Q: A tyrosine followed by two histidines marks a site of β-strands on our target, the chaperone NapD from an unclassified Acidobacteriota bacterium. The binder is an antibody Fv.

Target: MNIASLLIYVEPQWTTHARVQLEQLPGVEVHAATAEGRLVVTVEKGDDLEMSRAIEQLGAVRGVRATTLVYHHSEPLEDESPAEGER

Starting binder: VH: EVQLLESGGGLVQPGGSLRLSCAASGFTISGPNMNWVRQAPGKGLEWVSSIFVDVGETYYADSLKGRFTISRDNSKNTLYLQMNSLRAEDTAVYYCARLGSSENAIWGQGTLVTVSS VL: QSVLTQPPSASGTPGQRVTISCTGTSSAFGDSNYVSWYQQLPGTAPKLLIYGNNNRPSGVPNRFSGSKSGTSASLAISGLRSEDFADYYCGTLDLLIVENVFGGGTRLEIK

In silico complex, binder last:
């Protein structure tokens, strides 16, 4: 399980376009947008590789000039408790 | 081992200037977003400033009235806080920190700034 | 003033459980905001205790736990020990204005 919160910085005239494109990406939710062109986004993916690919996709959306990770948590997906396996 | 070490604190007169340094080891200062947080004697934590390295932006608490500037020197792996027009209410321990966006949050030990005649 | 509100003090006896609250505005404590908790022992720098509402970093005992629901977050400490005497701060990043905010802190006294 891999969860991230990001700020996405978009040229203001592209904000609506970028929001629509980001919302179409699997596991990506757009929670808010500011007048300055900042989008608040969460990403949920199954593993680190999928998360890395998703973050690359965020940066590739037209009008996006930068992204920054503000929260990240990852842990192994197991059929049993990860804490028990890590003792 | 990941560490942050602040320096540059001391006694300064009102209206004076001081530059704080924070040397990072065990990680590259240009990777994470970095912060300055201060704590006046007997008081709580007060966020001062952040630098968001991926977007090249800096942010400041409104109460500072444009007197402080956060910056970094990637070649020295060091964060800075330039403090100008210092006042008695700026007296505090100043911490540099990676705040709790992940398990990698860490604080330095702090450096004391005393603003007094 | 603090965007996050904490009680100024809390107390408990050894072995008991205590809960410290942190209440924020909907803008600071929305669904995309995550709360962190910091422990500050007397005379020391703060240390991360909980991140992401309820995650313990390596080395933090499991008697510390966190939760967040709506605009309220809680730090719970079970099996209280004398070494838990400290100030506890909640914090979050307000993503709309890009400012870190802290609660006012809670002084936990043991007995």
């Amino acid at each position: 399980m891999n969860i991230a919160s990001l700020l996405i910085y978009v040229e203001p005239q592209w904000t609506t376009h970028a929001r629509v494109q980001l919302e179409q990406l699997p596991g990506v939710e757009v929670h808010a947008a500011t007048a300055e062109g900042r989008l608040v986004v969460t990403v949920e993916k199954g593993d680190d590789l999928e998360m890395s690919r998703a973050i690359e996709q965020l940066g590739a959306v037209r009008g996006v000039r930068a992204t920054t990770l503000v929260y990240h948590h990852s842990e192994p997906l197991e059929d049993e408790s990860p804490a028990e396996g890590e003792r | 081992e990941v560490q942050l070490l602040e320096s540059g604190g001391g006694l300064v007169q009102p209206g004076g200037s001081l530059r704080l340094s924070c040397a990072a080891s065990g990680f590259t200062i240009s990777g994470p977003n970095m912060n300055w947080v201060r704590q006046a004697p007997g008081k709580g934590l007060e966020w001062v400033s952040s630098i968001f390295v991926d977007v090249g932006e800096t942010y400041y608490a409104d109460s500072l009235k444009g007197r402080f500037t956060i910056s970094r020197d990637n070649s020295k792996n060091t964060l800075y806080l330039q403090m100008n027009s210092l006042r008695a209410e700026d007296t505090a321990v100043y911490y540099c920190a990676r705040l709790g966006s992940s398990e990698n949050a860490i604080w330095g030990q702090g450096t004391l700034v005393t603003v007094s005649s | 003033q603090s965007v996050l509100t904490q009680p100024p003090s809390a107390s408990g006896t050894p072995g008991q459980r205590v809960t410290i609250s942190c209440t924020g505005t909907s803008s600071a404590f929305g669904d995309s905001n995550y709360v962190s908790w910091y422990q500050q022992l007397p005379g020391t720098a703060p240390k991360l205790l909980i991140y992401g509402n309820n995650n313990r970093p390596s080395g933090v005992p499991n008697r510390f736990s966190g939760s967040k629901s709506g605009t309220s977050a809680s730090l719970a400490i079970s099996g209280l020990r004398s070494e838990d005497f400290a100030d506890y701060y909640c914090g979050t990043l307000d993503l709309l204005i890009v400012e870190n905010v802290f609660g006012g802190g809670t002084r936990l006294e043991i007995k």

How should I read the results?

A: All structures and binding effects here are computed predictions, not laboratory measurements. Numbering runs sequentially along each chain, and residues without a heavy-chain or light-chain label are the target's. Each trial is compared with the baseline, the best design so far.

Q: Heavy-chain Val55, in CDR-H2, rests against Tyr9, Ala66 and Thr68. How does Val55Ile rate?

A: Harmful, by prediction, so valine stays. The variant has no reliable pose to inspect, but the spot may lack room for another carbon.

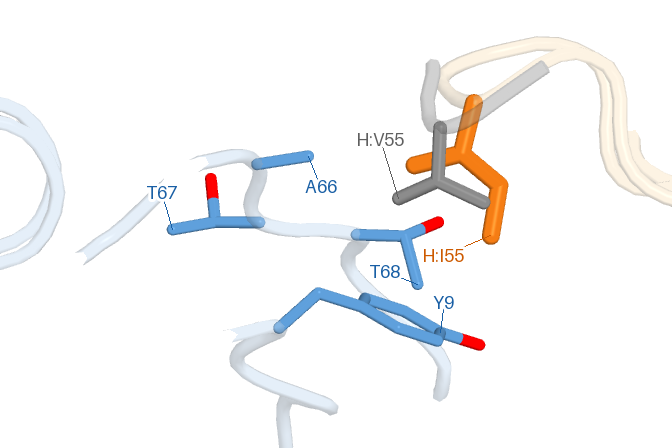
Heavy-chain Val55Ile near Tyr9, Ala66 and Thr68, with the old side chain gray, the new one orange and target residues blue. Each close-up shows one of several predicted models, with close polar atoms joined by dashes; the text counts only contacts that most of the models share.

Q: Heavy-chain Ser101, in CDR-H3, shares a backbone hydrogen bond with His72. Is Ser101Glu worse at binding?

A: No, it is predicted to be better and becomes the baseline. Glutamate keeps that bond and lies against Val70, probably using its methylene groups to cover the greasy side chain. Heavy-chain Asn33 also gains a hydrogen bond to the Leu69 backbone, and heavy-chain Phe52 reaches Val70.

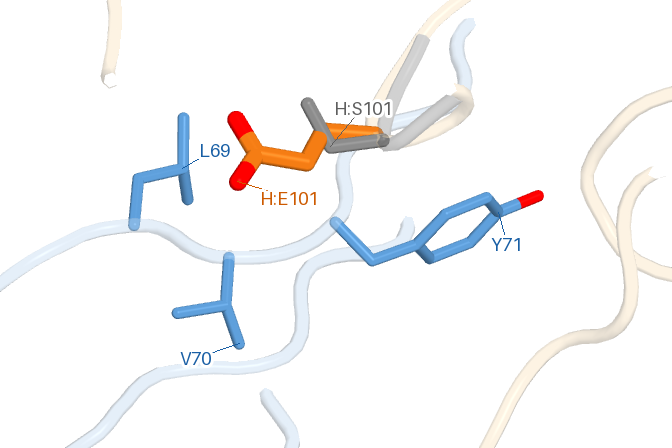
Heavy-chain Ser101Glu near Leu69, Val70 and Tyr71.

Q: Heavy-chain Glu101 now touches Val70 and bonds with His72. Will Glu101Asn engage the target more strongly?

A: No, far less strongly in the model, so glutamate stays. No dependable pose emerges. Asparagine loses reach and charge, but the original serine is also short and neutral, so that is at most a partial explanation.

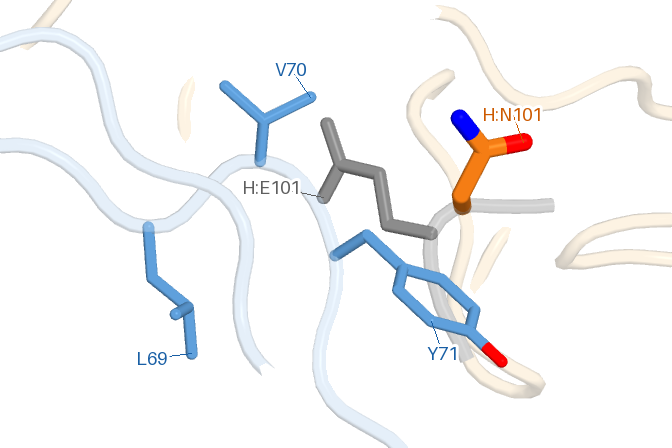
Heavy-chain Glu101Asn near Leu69, Val70 and Tyr71.

Q: In CDR-L3, light-chain Leu96 hydrogen-bonds to Arg38 through its backbone, and light-chain Ile97 grazes the same arginine. Is Leu96Arg+Ile97Thr tolerated?

A: No, predicted affinity falls sharply, and the pair is dropped. The pose is uncertain. A new positive charge near Arg38 could be repelled, though neither mutation can be blamed individually.

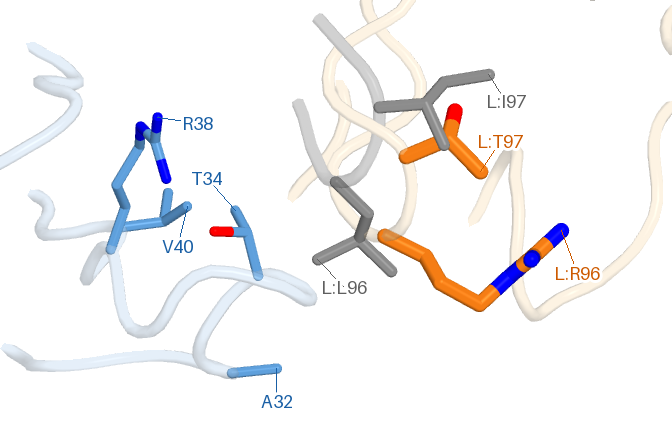
Light-chain Leu96Arg+Ile97Thr near Thr34, Arg38 and Val40.

Q: Light-chain Leu96 still has its backbone bond to Arg38. Is Leu96Ile an improvement or a regression?

A: A predicted improvement, and the new baseline. The same bond remains, so the contacts do not explain the gain. Isoleucine branches closer to the backbone and might steady the loop.

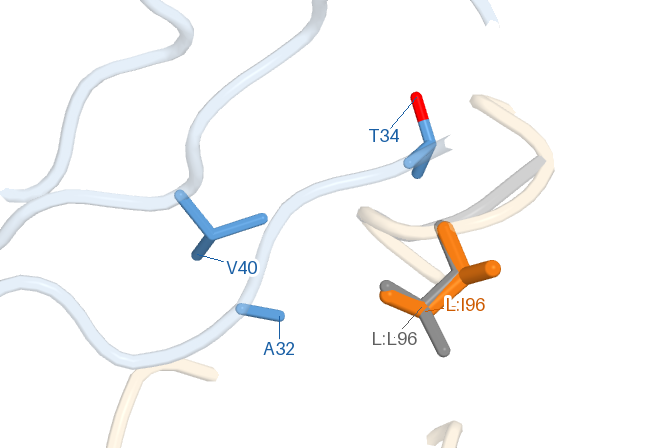
Light-chain Leu96Ile near Ala32, Thr34 and Val40.

Q: Heavy-chain Phe52, in CDR-H2, covers Leu7, Thr68 and Val70. Light-chain Asn55, in CDR-L2, hydrogen-bonds to Tyr71 and touches His73. How does heavy-chain Phe52Gln + light-chain Asn55Ile rate?

A: Very harmful, by prediction, so neither is kept. The glutamine only brushes Tyr9 and Thr68, while the isoleucine keeps His73 but cannot make the bond to Tyr71. Light-chain Ser32 also loses its backbone bond to Ser5. Lost hydrophobic cover and lost hydrogen bonds could both contribute.

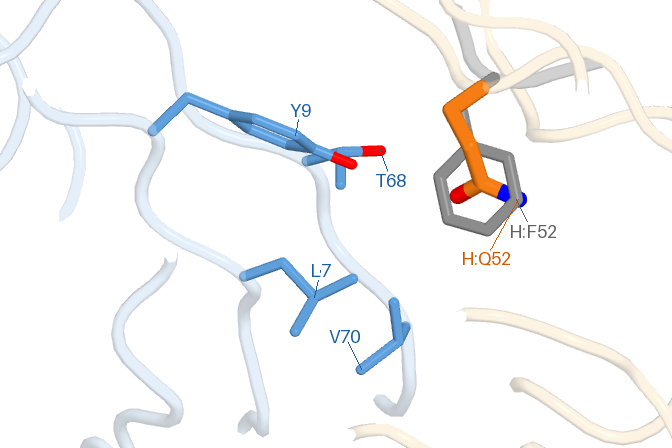
Heavy-chain Phe52Gln near Leu7, Tyr9, Thr68 and Val70.

Q: Light-chain Leu93, in CDR-L3, sits against Val70. Is Leu93Tyr worse at binding?

A: Yes, it is computed to be worse, and leucine stays. Tyrosine makes only glancing contact with Val70, suggesting that a flat ring fits less well than a branched aliphatic chain.

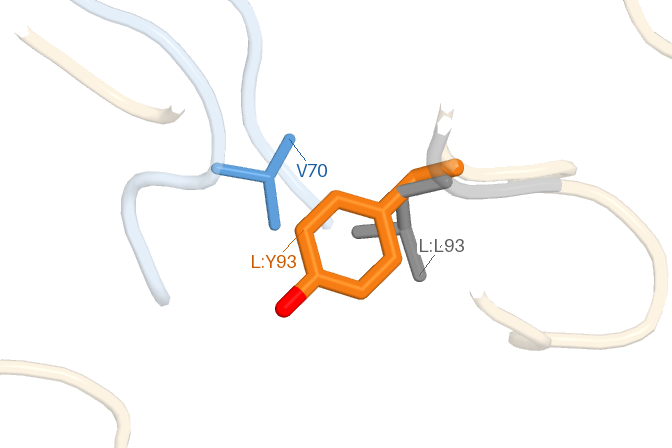
Light-chain Leu93Tyr near Val70.

Q: Light-chain Ser32, in CDR-L1, touches His31 and bonds to Ser5 through its backbone. Will Ser32Gly engage the target more strongly?

A: Yes, more strongly in the model, and it joins the baseline. Glycine keeps the Ser5 bond, while light-chain Asp31 takes over the His31 contact. Removing the side chain may let the loop settle more comfortably.

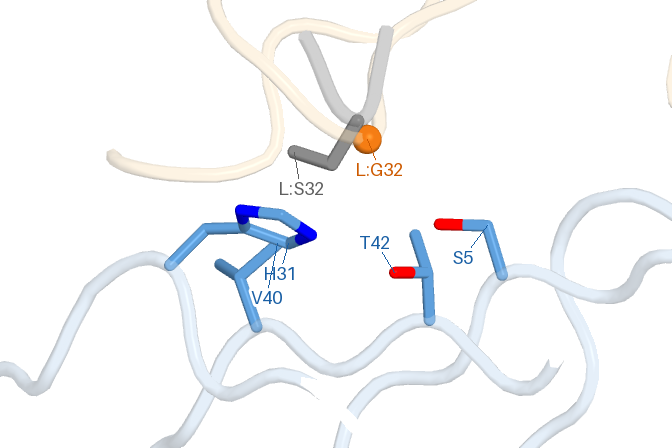
Light-chain Ser32Gly near Ser5, His31, Val40 and Thr42.

Q: On this baseline, heavy-chain Glu101 still meets Val70 and His72. Is Glu101Asn tolerated here?

A: No, much predicted affinity is lost again, and glutamate stays. The pose is again unreliable, so the light-chain changes do not appear to compensate.

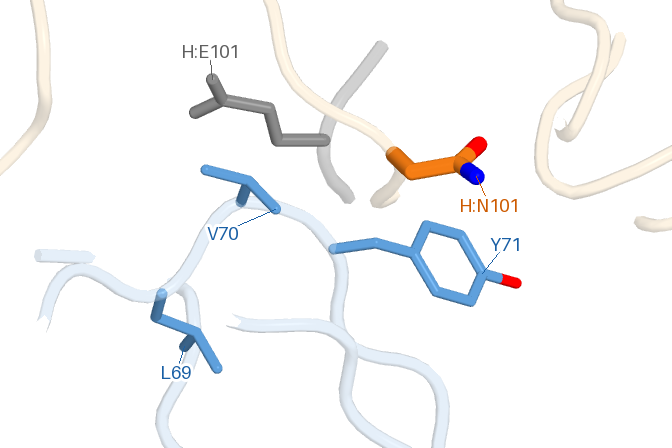
Heavy-chain Glu101Asn laid onto the earlier design's pose, near Leu69, Val70 and Tyr71.

Q: Light-chain Ile96 bonds to Arg38 through its backbone. Is the reversion Ile96Leu an improvement or a regression?

A: A predicted regression, so isoleucine stays. The bond survives, leaving the cause unclear, but the preference for isoleucine holds in both directions.

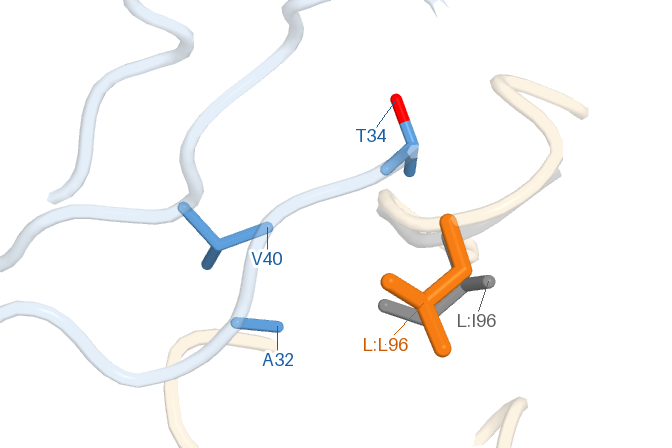
Light-chain Ile96Leu near Ala32, Thr34 and Val40.

Q: Light-chain Asp31, in CDR-L1, leans on His31. How does Asp31Thr rate?

A: Neutral, by prediction, and the baseline is unchanged. Threonine also touches His31, and light-chain Ile96 picks up Thr34. This contact seems not to require a negative charge.

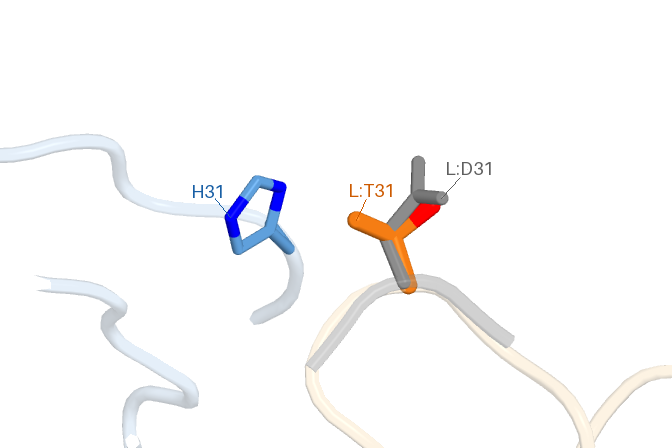
Light-chain Asp31Thr near His31.

Q: Heavy-chain Val55 now contacts Tyr9 and Ala66. Is Val55Phe worse at binding?

A: Yes, it is predicted to be worse, so valine stays. The ring keeps Ala66 but trades Tyr9 for Arg65. Together with the isoleucine result, this suggests little room beside Tyr9.

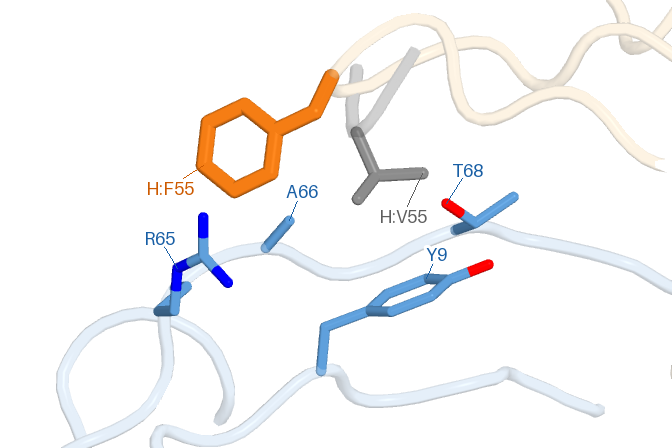
Heavy-chain Val55Phe near Tyr9, Arg65, Ala66 and Thr68.

Q: Light-chain Val98, in CDR-L3, nestles against Leu7 and Arg38. Will Val98Trp engage the target more strongly?

A: No, far less strongly in the model, and it is discarded. There is no trustworthy pose, but the bulky indole plausibly crowds a space that suits valine.

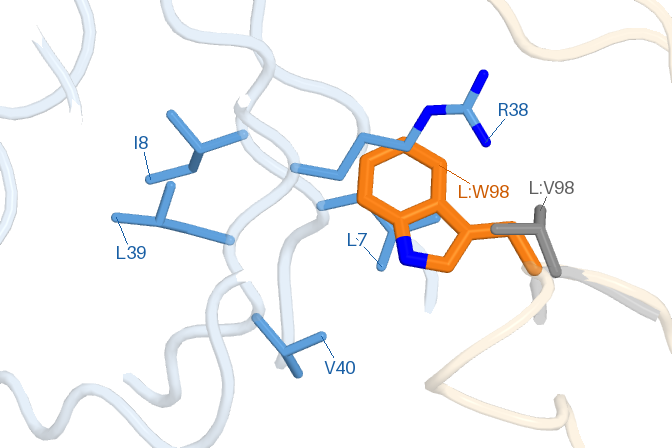
Light-chain Val98Trp near Leu7, Arg38 and Val40.

Q: Light-chain Leu93 remains against Val70. Is Leu93Phe tolerated?

A: No, predicted affinity drops steeply, and leucine stays. Phenylalanine still contacts Val70, so contacts alone do not explain the loss. Since it lacks tyrosine's hydroxyl and also fares badly, the ring itself is the likely problem.

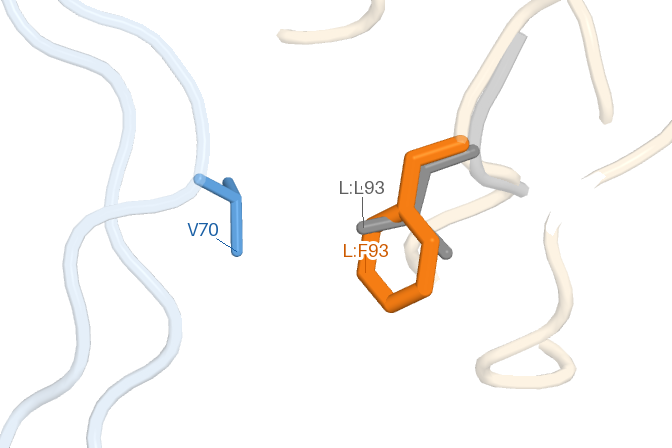
Light-chain Leu93Phe near Val70.

Q: Heavy-chain Asp54, in CDR-H2, skims Thr67 and Thr68, and light-chain Asp31 touches His31. Is heavy-chain Asp54Asn + light-chain Asp31Glu an improvement or a regression?

A: A predicted improvement, and both enter the baseline. The asparagine hydrogen-bonds to the Thr67 backbone, and the glutamate keeps the His31 contact. An amide can donate to a backbone carbonyl where a carboxylate cannot, which may help, but the credit cannot be split between the mutations.

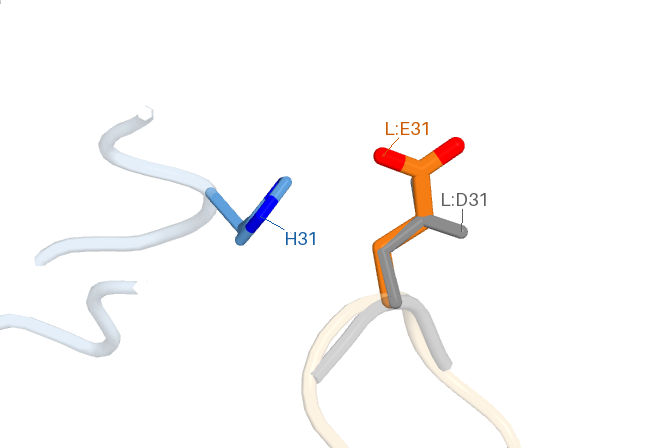
Light-chain Asp31Glu near His31.

Q: Light-chain Val98 still rests on Leu7 and Arg38. How does Val98His rate?

A: Very harmful, by prediction, so valine stays. The pose is again uncertain. Like tryptophan, histidine may be too large and flat for this spot.

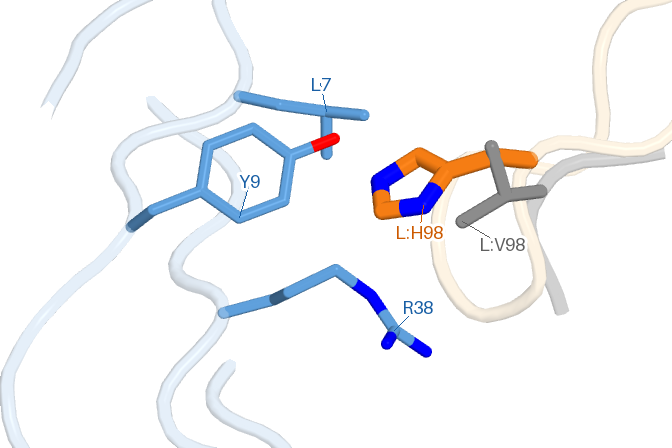
Light-chain Val98His laid onto the earlier design's pose, near Leu7, Tyr9 and Arg38.

Q: Which design is best overall?

A: The one carrying heavy-chain Asp54Asn+Ser101Glu and light-chain Asp31Glu+Ser32Gly+Leu96Ile. It is predicted to bind far better than the start, with a confidently modelled interface.

Final binder: VH: EVQLLESGGGLVQPGGSLRLSCAASGFTISGPNMNWVRQAPGKGLEWVSSIFVNVGETYYADSLKGRFTISRDNSKNTLYLQMNSLRAEDTAVYYCARLGESENAIWGQGTLVTVSS VL: QSVLTQPPSASGTPGQRVTISCTGTSSAFGEGNYVSWYQQLPGTAPKLLIYGNNNRPSGVPNRFSGSKSGTSASLAISGLRSEDFADYYCGTLDLIIVENVFGGGTRLEIK

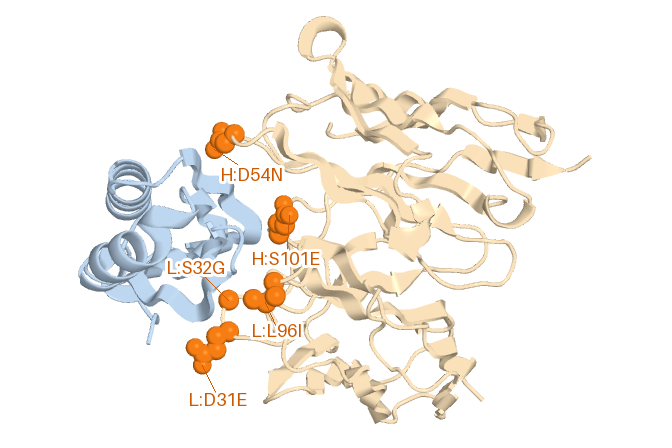
The final complex, with the target pale blue, the binder pale orange and side chains that differ from the start as orange spheres.

Q: What does this target want from a binder?

A: The predictions favor close-fitting nonpolar cover over Leu7, Val40 and Val70, supplied by heavy-chain Phe52 and light-chain Leu93, Leu95 and Val98. Heavy-chain Val55 adds a compact contact with Tyr9 and Ala66, and heavy-chain Glu101 reaches Val70 while pairing with the His72 backbone.

Polar contacts surround this patch. Heavy-chain Asn33 and Asn54 bond to the target's backbone, heavy-chain Tyr59 to Tyr9, and light-chain Asn55 and Tyr51 to Tyr71 and His73, though none is tested alone. At light-chain 32 and 96, which bond through their backbones, the predictions favor glycine and isoleucine respectively, while light-chain 31 appears permissive.

They disfavor rings at light-chain 93 and 98, larger side chains at heavy-chain 55 and asparagine at heavy-chain 101. On evidence from paired mutations only, they also argue against arginine near Arg38, a polar replacement for heavy-chain Phe52 and giving up the bond to Tyr71.